Substitutions in a nanobody modelled against a universal stress protein

The target is a universal stress protein from Alphaproteobacteria, possibly a single domain of it. The site is a mostly helical stretch, with a tryptophan and small hydrophobic residues at one end and charged residues at the other. All structures are computed, and each effect on binding is inferred from those models rather than measured.

Target sequence: MADQQNHIPGKITYLVSVDESDDCRVAMRMAALRARNTGGQVVLLYVIEPASFQHWGAVSEVMVEERRQEAEERLQTLAAEVHDYADIRPVLFVEEGSKLEQILKLIDNEPDIHAMVLGCAPEGKGSNDLVQELSNELTKRLRIPLLIVPGNLTDEQIKNLT

Starting nanobody (VHH): QVQLVESGGRLVQTGGSLRLSCAASGDIFSIYLLGWFRQAPGKEREFVAAIRVRDDSTYYADSVAGRFTISRDNAKNTVALQMNSLKPEDTAIYYCAARVKEAPGKYKNYWGQGTQVTVSS

Computed backbone of the complex, before any changes:
């Protein structure tokens, strides 16, 4: 039952988009365990979407800076969880802009990113807009596979799939 | 839960002055920005001025800079907009606004009902 560690040569780097919600944790844990099994890495990306700020005109930079500080704190919390779960120190990014565009830009700029893991929200418990948007990009701009997982998987189920 | 109530909008002549006031109530200690927006007929709502609660730093749209002054009274939980040298293009419904941090990553904007300012030539 140790075959997975020996059958996947090379370094596998998984990208996960994270935010303040708990919804990102299933995707993050899936990525962490798959990366551990392959000697790879996890990249956590937090995108600050300032569209709701743009109405505030000249004060938008202050609002973005405060959100950046929060994003960095959230990333440190999530990085500690990845370390506890899979003994990996993930690479952390904070970007500003459209979530879709910043994900695609990071993938283009970081050739070591081999796959992205996405959680799919259960009916009535969240939005799947990002899953739909990225799936639409598979025939266009996206050069890596997507691993789309049910967002309600338990830790035991995640371990069984990695 | 923040409630904002504007007052002071009225008809004024070009070149005149007007002071708008906004009273904030409810969960006011989570407010970190207070400001004013305006919406002219047929146009989108636009930013006018804001004040940061932490240090009273002020911010203005270019179209009003030097003519409008935003200020705050901590004791009364009010924000005011002093409008000088008024022009017909300042005619709009003026909305008081607050931006609240309810929790990490959980931000909400609250709006007043608006007060009409009309500048006649």
């Amino acid at each position: 039952m140790a075959d997975q560690q020996n059958h996947i040569p090379g370094k596998i780097t998984y990208l996960v988009s994270v935010d303040e919600s708990d919804d990102c944790r299933v995707a993050m844990r899936m990525a962490a365990l798959r990366a551990r099994n392959t000697g790879g890495q996890v990249v956590l990306l937090y995108v600050i979407e300032p569209a709701s700020f743009q109405h505030w005109g000249a004060v938008s930079e202050v609002m973005v800076e405060e959100r950046r500080q929060e994003a960095e704190e959230r990333l440190q919390t999530l990085a500690a969880e990845v370390h506890d779960y899979a003994d990996i120190r993930p690479v952390l990014f904070v970007e500003e802009g459209s979530k879709l565009e910043q994900i695609l830009k990071l993938i283009d700029n970081e050739p070591d990113i081999h796959a992205m893991v996405l959680g799919c929200a259960p009916e009535g418990k969240g939005s799947n807009d990002l899953v739909q948007e990225l799936s639409n990009e598979l025939t266009k701009r996206l050069r890596i596979p997507l691993l789309i997982v049910p967002g309600n998987l338990t830790d035991e189920q995640i371990k069984n799939l990695t | 839960q923040v409630q904002l109530v504007e007052s002071g909008g009225r008809l004024v002549q070009t070149g005149g002055s007007l002071r708008l006031s906004c009273a904030a109530s409810g969960d006011i200690f989570s407010i970190y920005l207070l400001g004013w927006f305006r919406q002219a007929p047929g146009k989108e709502r636009e930013f006018v001025a804001a004040i940061r609660v932490r240090d009273d730093s002020t911010y203005y749209a270019d179209s009003v800079a030097g003519r409008f002054t935003i200020s705050r009274d901590n004791a009364k939980n009010t924000v005011a907009l002093q409008m000088n040298s008024l022009k017909p293009e300042d005619t709009a419904i003026y909305y008081c606004a607050a931006r609240v941090k309810e929790a990490p990553g959980k931000y909400k904007n609250y709006w007043g009902q608006g007060t009409q300012v009309t500048v006649s030539s």

Residues are numbered sequentially along each chain, not by an antibody convention. At the start, binder L33, F37, F47, A50, A97 and R99 surround target W56, CDR2 lies against target A58, V59 and V62, and CDR3 reaches target R67 and E70. Each mutant is compared with the template, the best design so far. Substitutions are always in the binder.

(1) The first mutant combines Y59N in CDR2 with G105S in CDR3. Y59 packs on target A58, V59 and V62, and the G105 backbone hydrogen-bonds to target E70. The predicted effect is strongly negative, and the mutant cannot be placed reliably on the target. A small polar asparagine would cover the hydrophobic patch poorly, although the serine may also contribute.

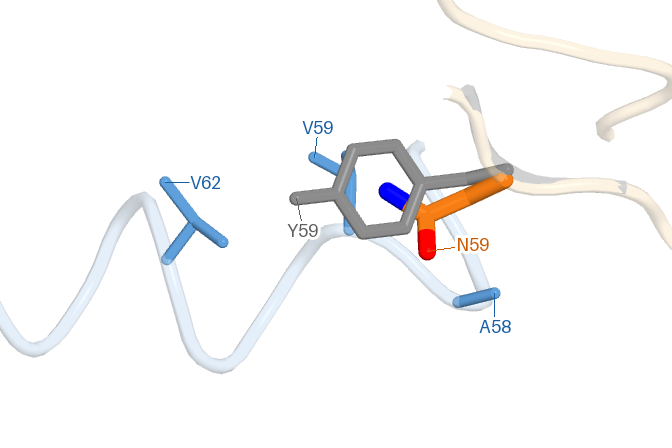
Y59N beside target A58, V59 and V62, with the old side chain gray, the new one orange and target residues blue. Only one of the repeated predictions is pictured each time, with dashes for its possible hydrogen bonds; the text counts only contacts that most of the models share.

(2) Y32L replaces a CDR1 tyrosine that rests against target E66. The predicted effect is neutral, so the template stays. L32 has no consistent partner, while binder P104 picks up a contact with target E20. The tyrosine's contact appears dispensable, or is offset by that gain.

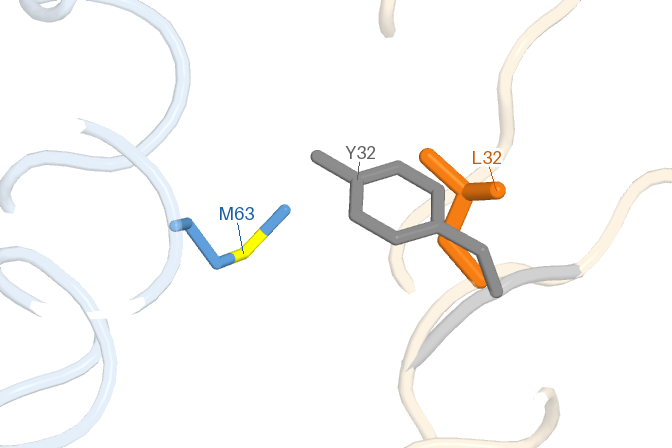
Y32L with target M63.

(3) G105L gives a large hydrophobic side chain to the CDR3 glycine whose backbone bonds to target E70. Here the predicted effect is negative. No dependable binding arrangement emerges, so contacts cannot explain the loss. Possibly the loop, as it sits in this template, does not accommodate leucine.

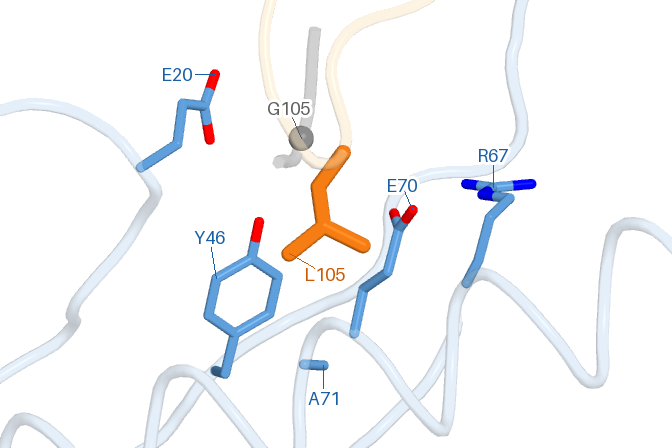
G105L with target E20, Y46, R67, E70 and A71.

(4) G35R in CDR1 is paired with R52Y in CDR2. G35 grazes target W56, and R52 lies against target V62. Together they have a strongly negative predicted effect, leaving the binder's placement uncertain. Arginine plausibly crowds the space that glycine leaves for the tryptophan, but its share cannot be separated from that of Y52.

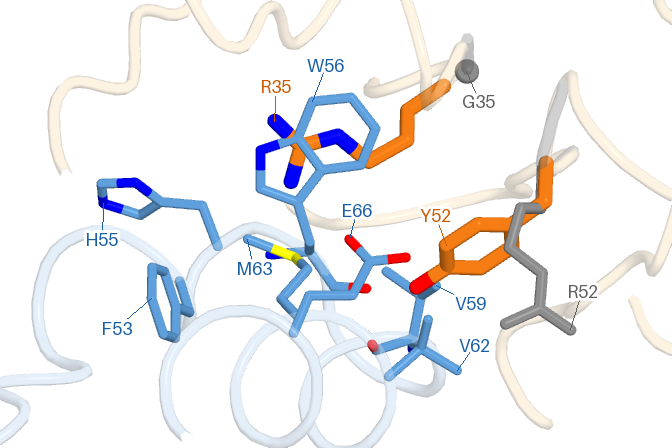
G35R and R52Y among target residues including W56, V59, V62 and M63.

(5) R99E and K101R both alter CDR3, where R99 packs on target W56 and M63 and K101 forms a salt bridge with target E70. The predicted effect is positive, and this mutant becomes the template. E99 keeps the W56 contact and forms a salt bridge with target R67, while R101 only brushes E70. Binder N109 and W111 now engage target H55, though the G105 hydrogen bond and the packing of Y107 on E70 are lost. Placing an acid near R67 is the likeliest benefit, but neither substitution is tested alone.

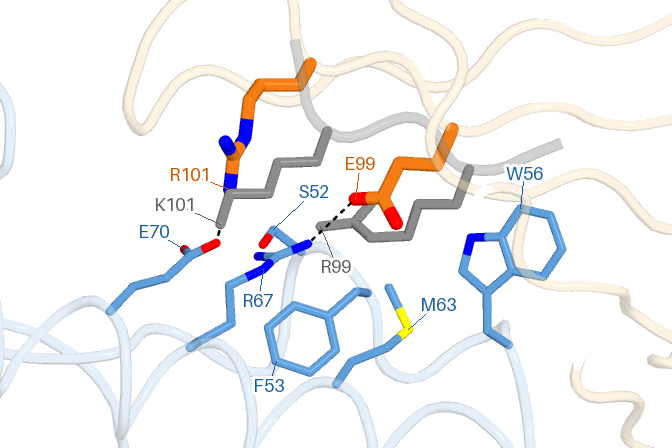
R99E and K101R near target W56, M63, R67 and E70.

(6) G105K puts lysine at a CDR3 position that now only skims target E20. Its predicted effect is negative, and the model settles on no reliable complex. Nearby acidic residues evidently do not guarantee that a positive charge will help, and the cause of the loss is unresolved.

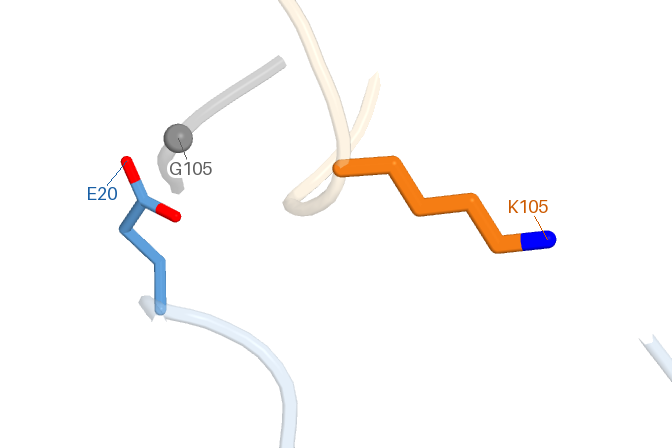
G105K with target E20.

(7) Y107M removes a CDR3 tyrosine that packs on target R67 and hydrogen-bonds to target E70. A negative effect is predicted. M107 retains only a glancing contact with R67. Methionine offers neither a flat ring to lay against arginine nor a hydroxyl for glutamate, which probably accounts for the loss.

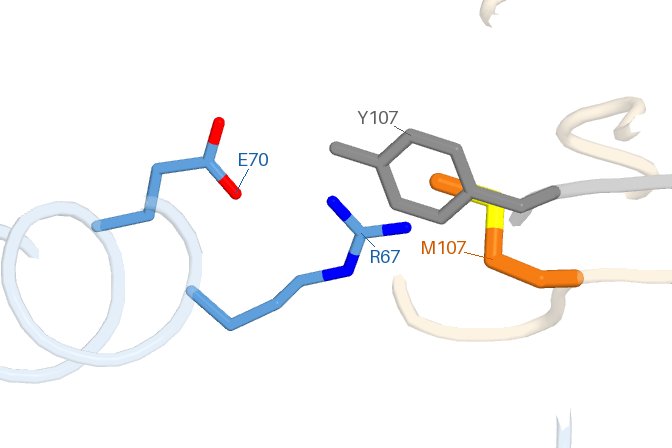
Y107M beside target R67 and E70.

(8) R52L in CDR2 comes with N109D in CDR3. In this template R52 packs on target V62 and forms a salt bridge with target E66, and N109 hydrogen-bonds to target H55 and W56. The pair has a positive predicted effect and is carried forward. L52 hardly reaches V62, but D109 keeps the hydrogen bonds and also packs on W56, and binder Y107 again lies against E70. A carboxylate may be a better acceptor for the NH groups of histidine and tryptophan, although the credit cannot be divided between the substitutions.

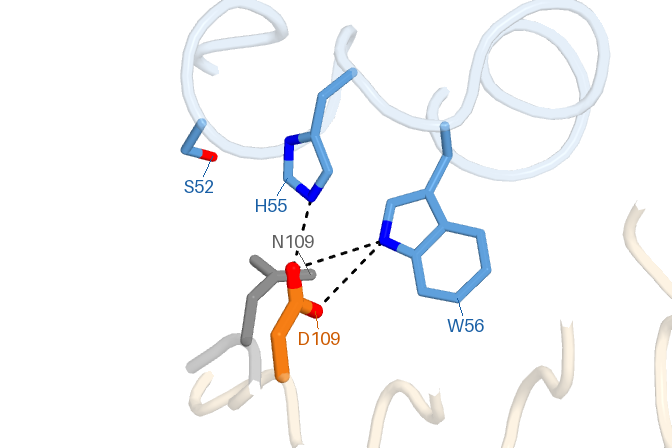
N109D with target S52, H55 and W56.

(9) R54K exchanges basic residues at a CDR2 position that forms a salt bridge with target E66. The predicted effect is negligible, and R54 is retained. Lysine makes the same bridge, suggesting that either positive side chain serves.

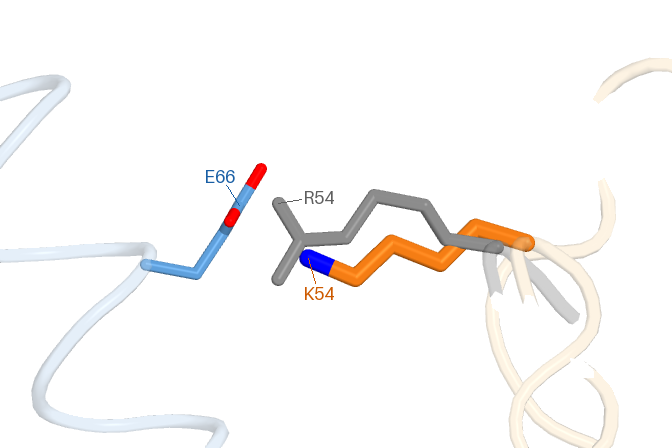
R54K beside target E66.

(10) G35S in CDR1 and A97V in CDR3 enlarge two small residues next to target W56, which G35 touches lightly and A97 packs against. The predicted effect is strongly negative, with no trustworthy placement of the binder. Even modest added bulk may fill the space the tryptophan needs. This agrees with mutant 4, though neither mutant isolates position 35.

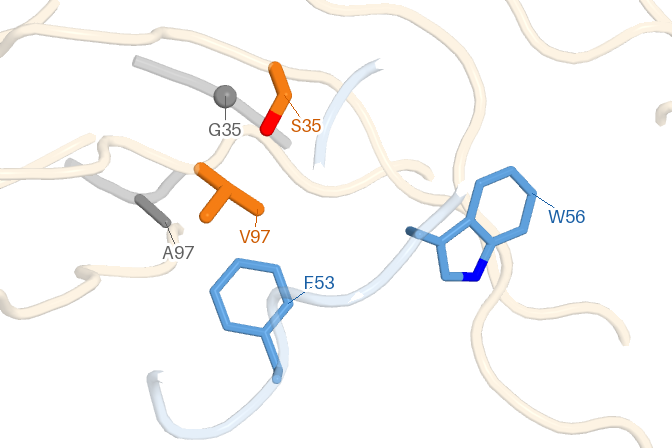
G35S and A97V with target F53 and W56.

(11) L34Y changes a CDR1 leucine in marginal contact with target W56. The effect is predicted to be neutral, and the substitution is not kept. Y34 is equally marginal, and binder L33 loses its contact with target V59. The side chain at position 34 probably points away from the interface.

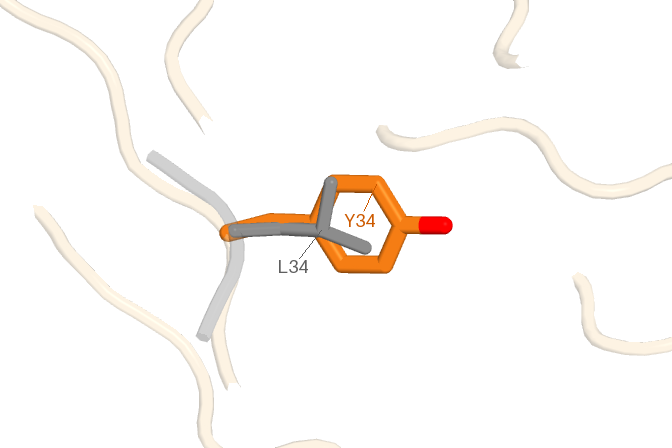
L34Y, with no target residue close enough to be drawn.

(12) Y107L replaces the CDR3 tyrosine, which now packs on both target R67 and E70 and hydrogen-bonds to the latter. For this mutant the predicted effect is negative. L107 merely grazes target F53 and M63, and both the E99 salt bridge to R67 and the packing of D109 on W56 disappear. As with methionine, hydrophobicity alone seems insufficient, and the tyrosine may also help position its CDR3 neighbours.

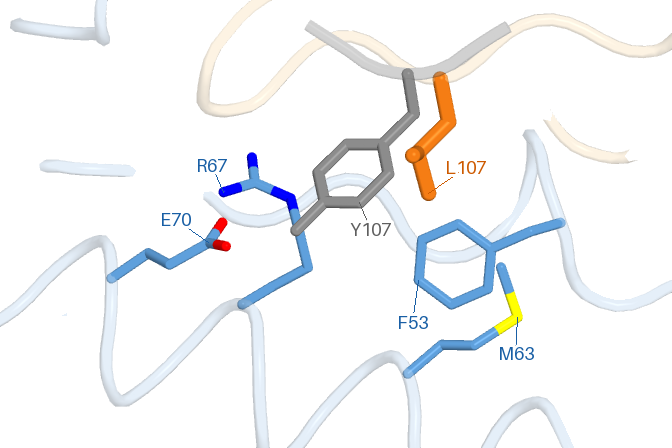
Y107L with target F53, M63, R67 and E70.

(13) R101H alters a CDR3 arginine that, in the current template, forms a salt bridge with target E70. The predicted effect is neutral, and R101 stays. Histidine makes no lasting contact with the target, so the bridge seems to contribute little, as is common for solvent-exposed charge pairs.

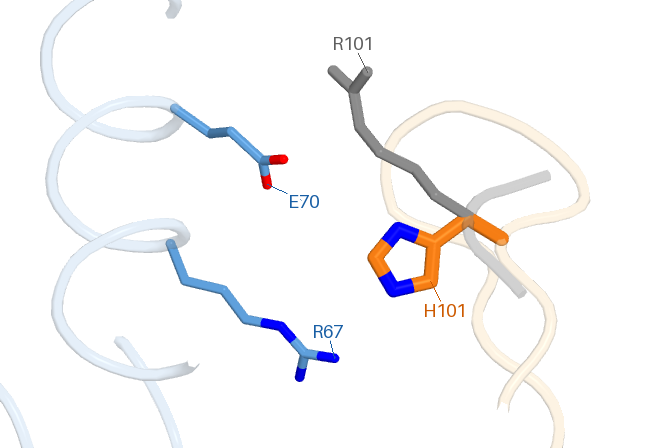
R101H near target R67 and E70.

(14) G105L is introduced into the current template, where the glycine lies just within reach of target E20 and E70. The predicted effect is positive, making this the new template. L105 packs on target Y46, in a strand, and on R67, E70, A71 and R74 along the helix. Its backbone hydrogen-bonds to E70, and binder K106 gains a contact with E20. Leucine seems to fill a hollow lined by the tyrosine ring, alanine and the aliphatic stems of charged residues. The same substitution is unfavorable in mutant 3, so its benefit depends on some of the intervening changes, perhaps through their positioning of CDR3.

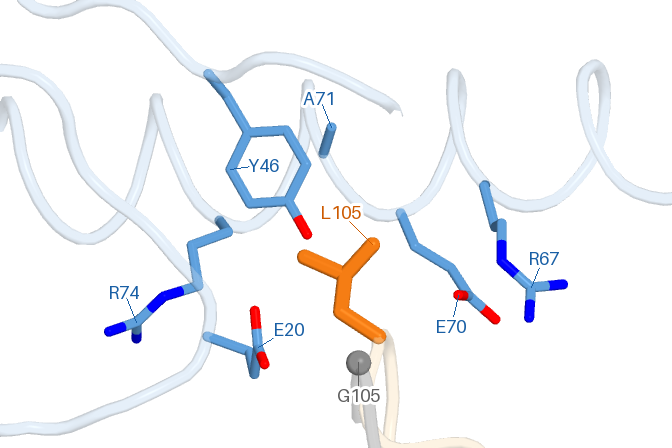
G105L among target E20, Y46, R67, E70, A71 and R74.

(15) I28T makes a CDR1 residue with no regular target contact more polar. No appreciable effect is predicted, and the template is unchanged. Threonine likewise stays clear of the target, consistent with a position outside the interface.

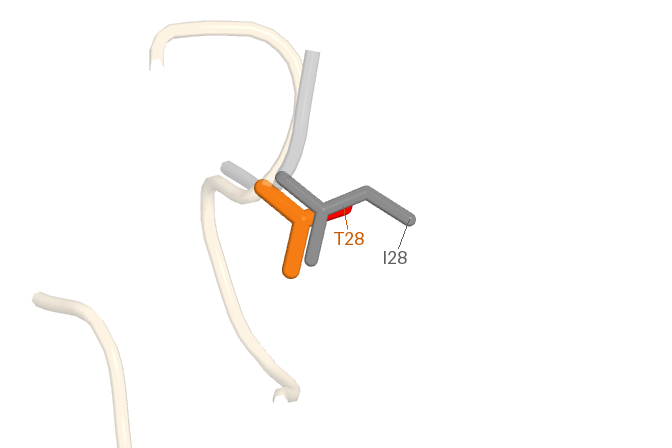
I28T, with no target residue near enough to show.

(16) E99R and R101K restore the starting residues at these CDR3 positions. E99 packs on target W56 and pairs with R67, while R101 pairs with target E70. The reversal has a negative predicted effect and is dropped. K101 preserves its salt bridge and R99 packs on W56 and M63, but R99 also brings a positive charge close to R67, and binder L105 loses contact with that arginine. Repulsion replacing attraction is the probable cause, in keeping with mutants 5 and 13.

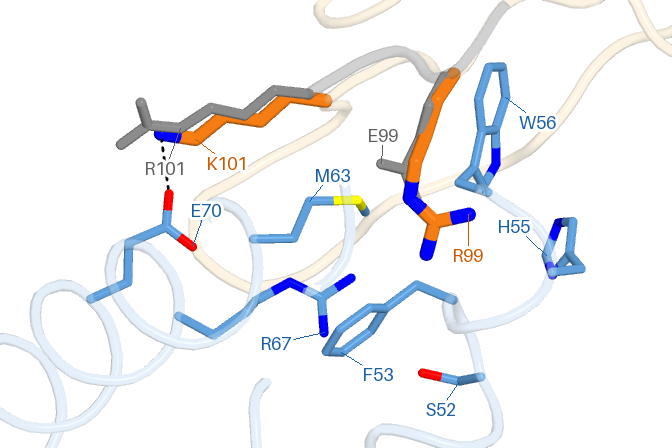
E99R and R101K near target W56, M63, R67 and E70.

(17) I28T is combined with Y32N, both in CDR1. I28 has no stable partner, whereas Y32 now packs on target M63 and E66 and hydrogen-bonds to E66. The predicted effect is neutral, and neither is adopted. T28 remains away from the target, and N32 only brushes E66. As in mutant 2, the tyrosine's contacts appear to carry little weight.

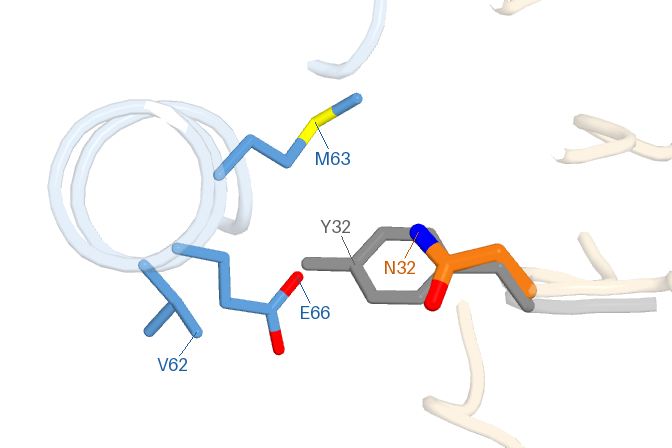
Y32N with target V62, M63 and E66.

(18) I28T is paired with S57N in CDR2, and neither original residue touches the target consistently. The predicted effect is again neutral, so the template stands. The new side chains also lack steady contacts. Binder F47 gains packing on target V59 and E99 a hydrogen bond to W56, without evident benefit.

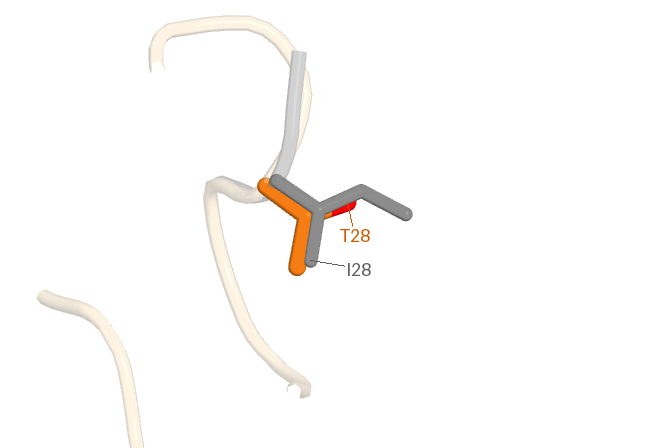
I28T, which has no target residue close enough to draw.

The best design is mutant 14, carrying R52L, R99E, K101R, G105L and N109D. Its predicted binding is far better than that of the starting nanobody, and its modelled interface is of moderate confidence.

Final sequence: QVQLVESGGRLVQTGGSLRLSCAASGDIFSIYLLGWFRQAPGKEREFVAAILVRDDSTYYADSVAGRFTISRDNAKNTVALQMNSLKPEDTAIYYCAAEVREAPLKYKDYWGQGTQVTVSS

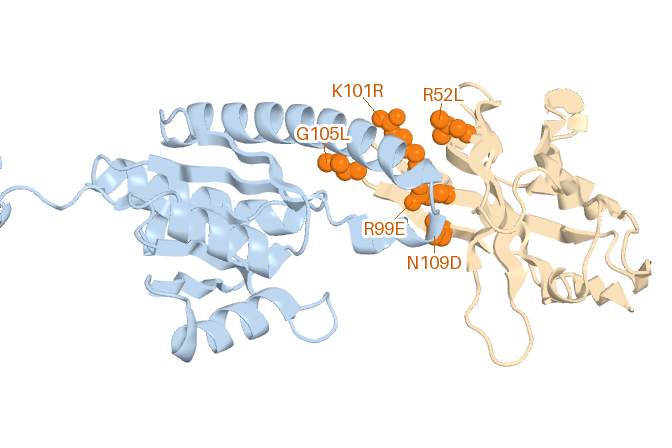
The final complex, with the target pale blue, the binder pale orange and side chains that differ from the start as orange spheres.

The predictions favor a binder that encloses target W56 with hydrophobic residues (L33, F37, F47 and A50), keeps positions 35 and 97 small, and covers target A58, V59 and V62 with an aromatic residue at 59. They also favor an acid at 99 facing target R67 and an aspartate at 109 bonding to target H55 and W56, although these preferences all rest on paired substitutions or untested contacts. Single substitutions support tyrosine at 107, against target R67 and E70, and leucine at 105, against target Y46 and A71, the latter only once the earlier changes are in place. Positions 28, 32, 34, 54, 57 and 101 tolerate the replacements tried. The models argue against added bulk around W56, a positive charge at 99, lysine at 105 and an aliphatic side chain at 107.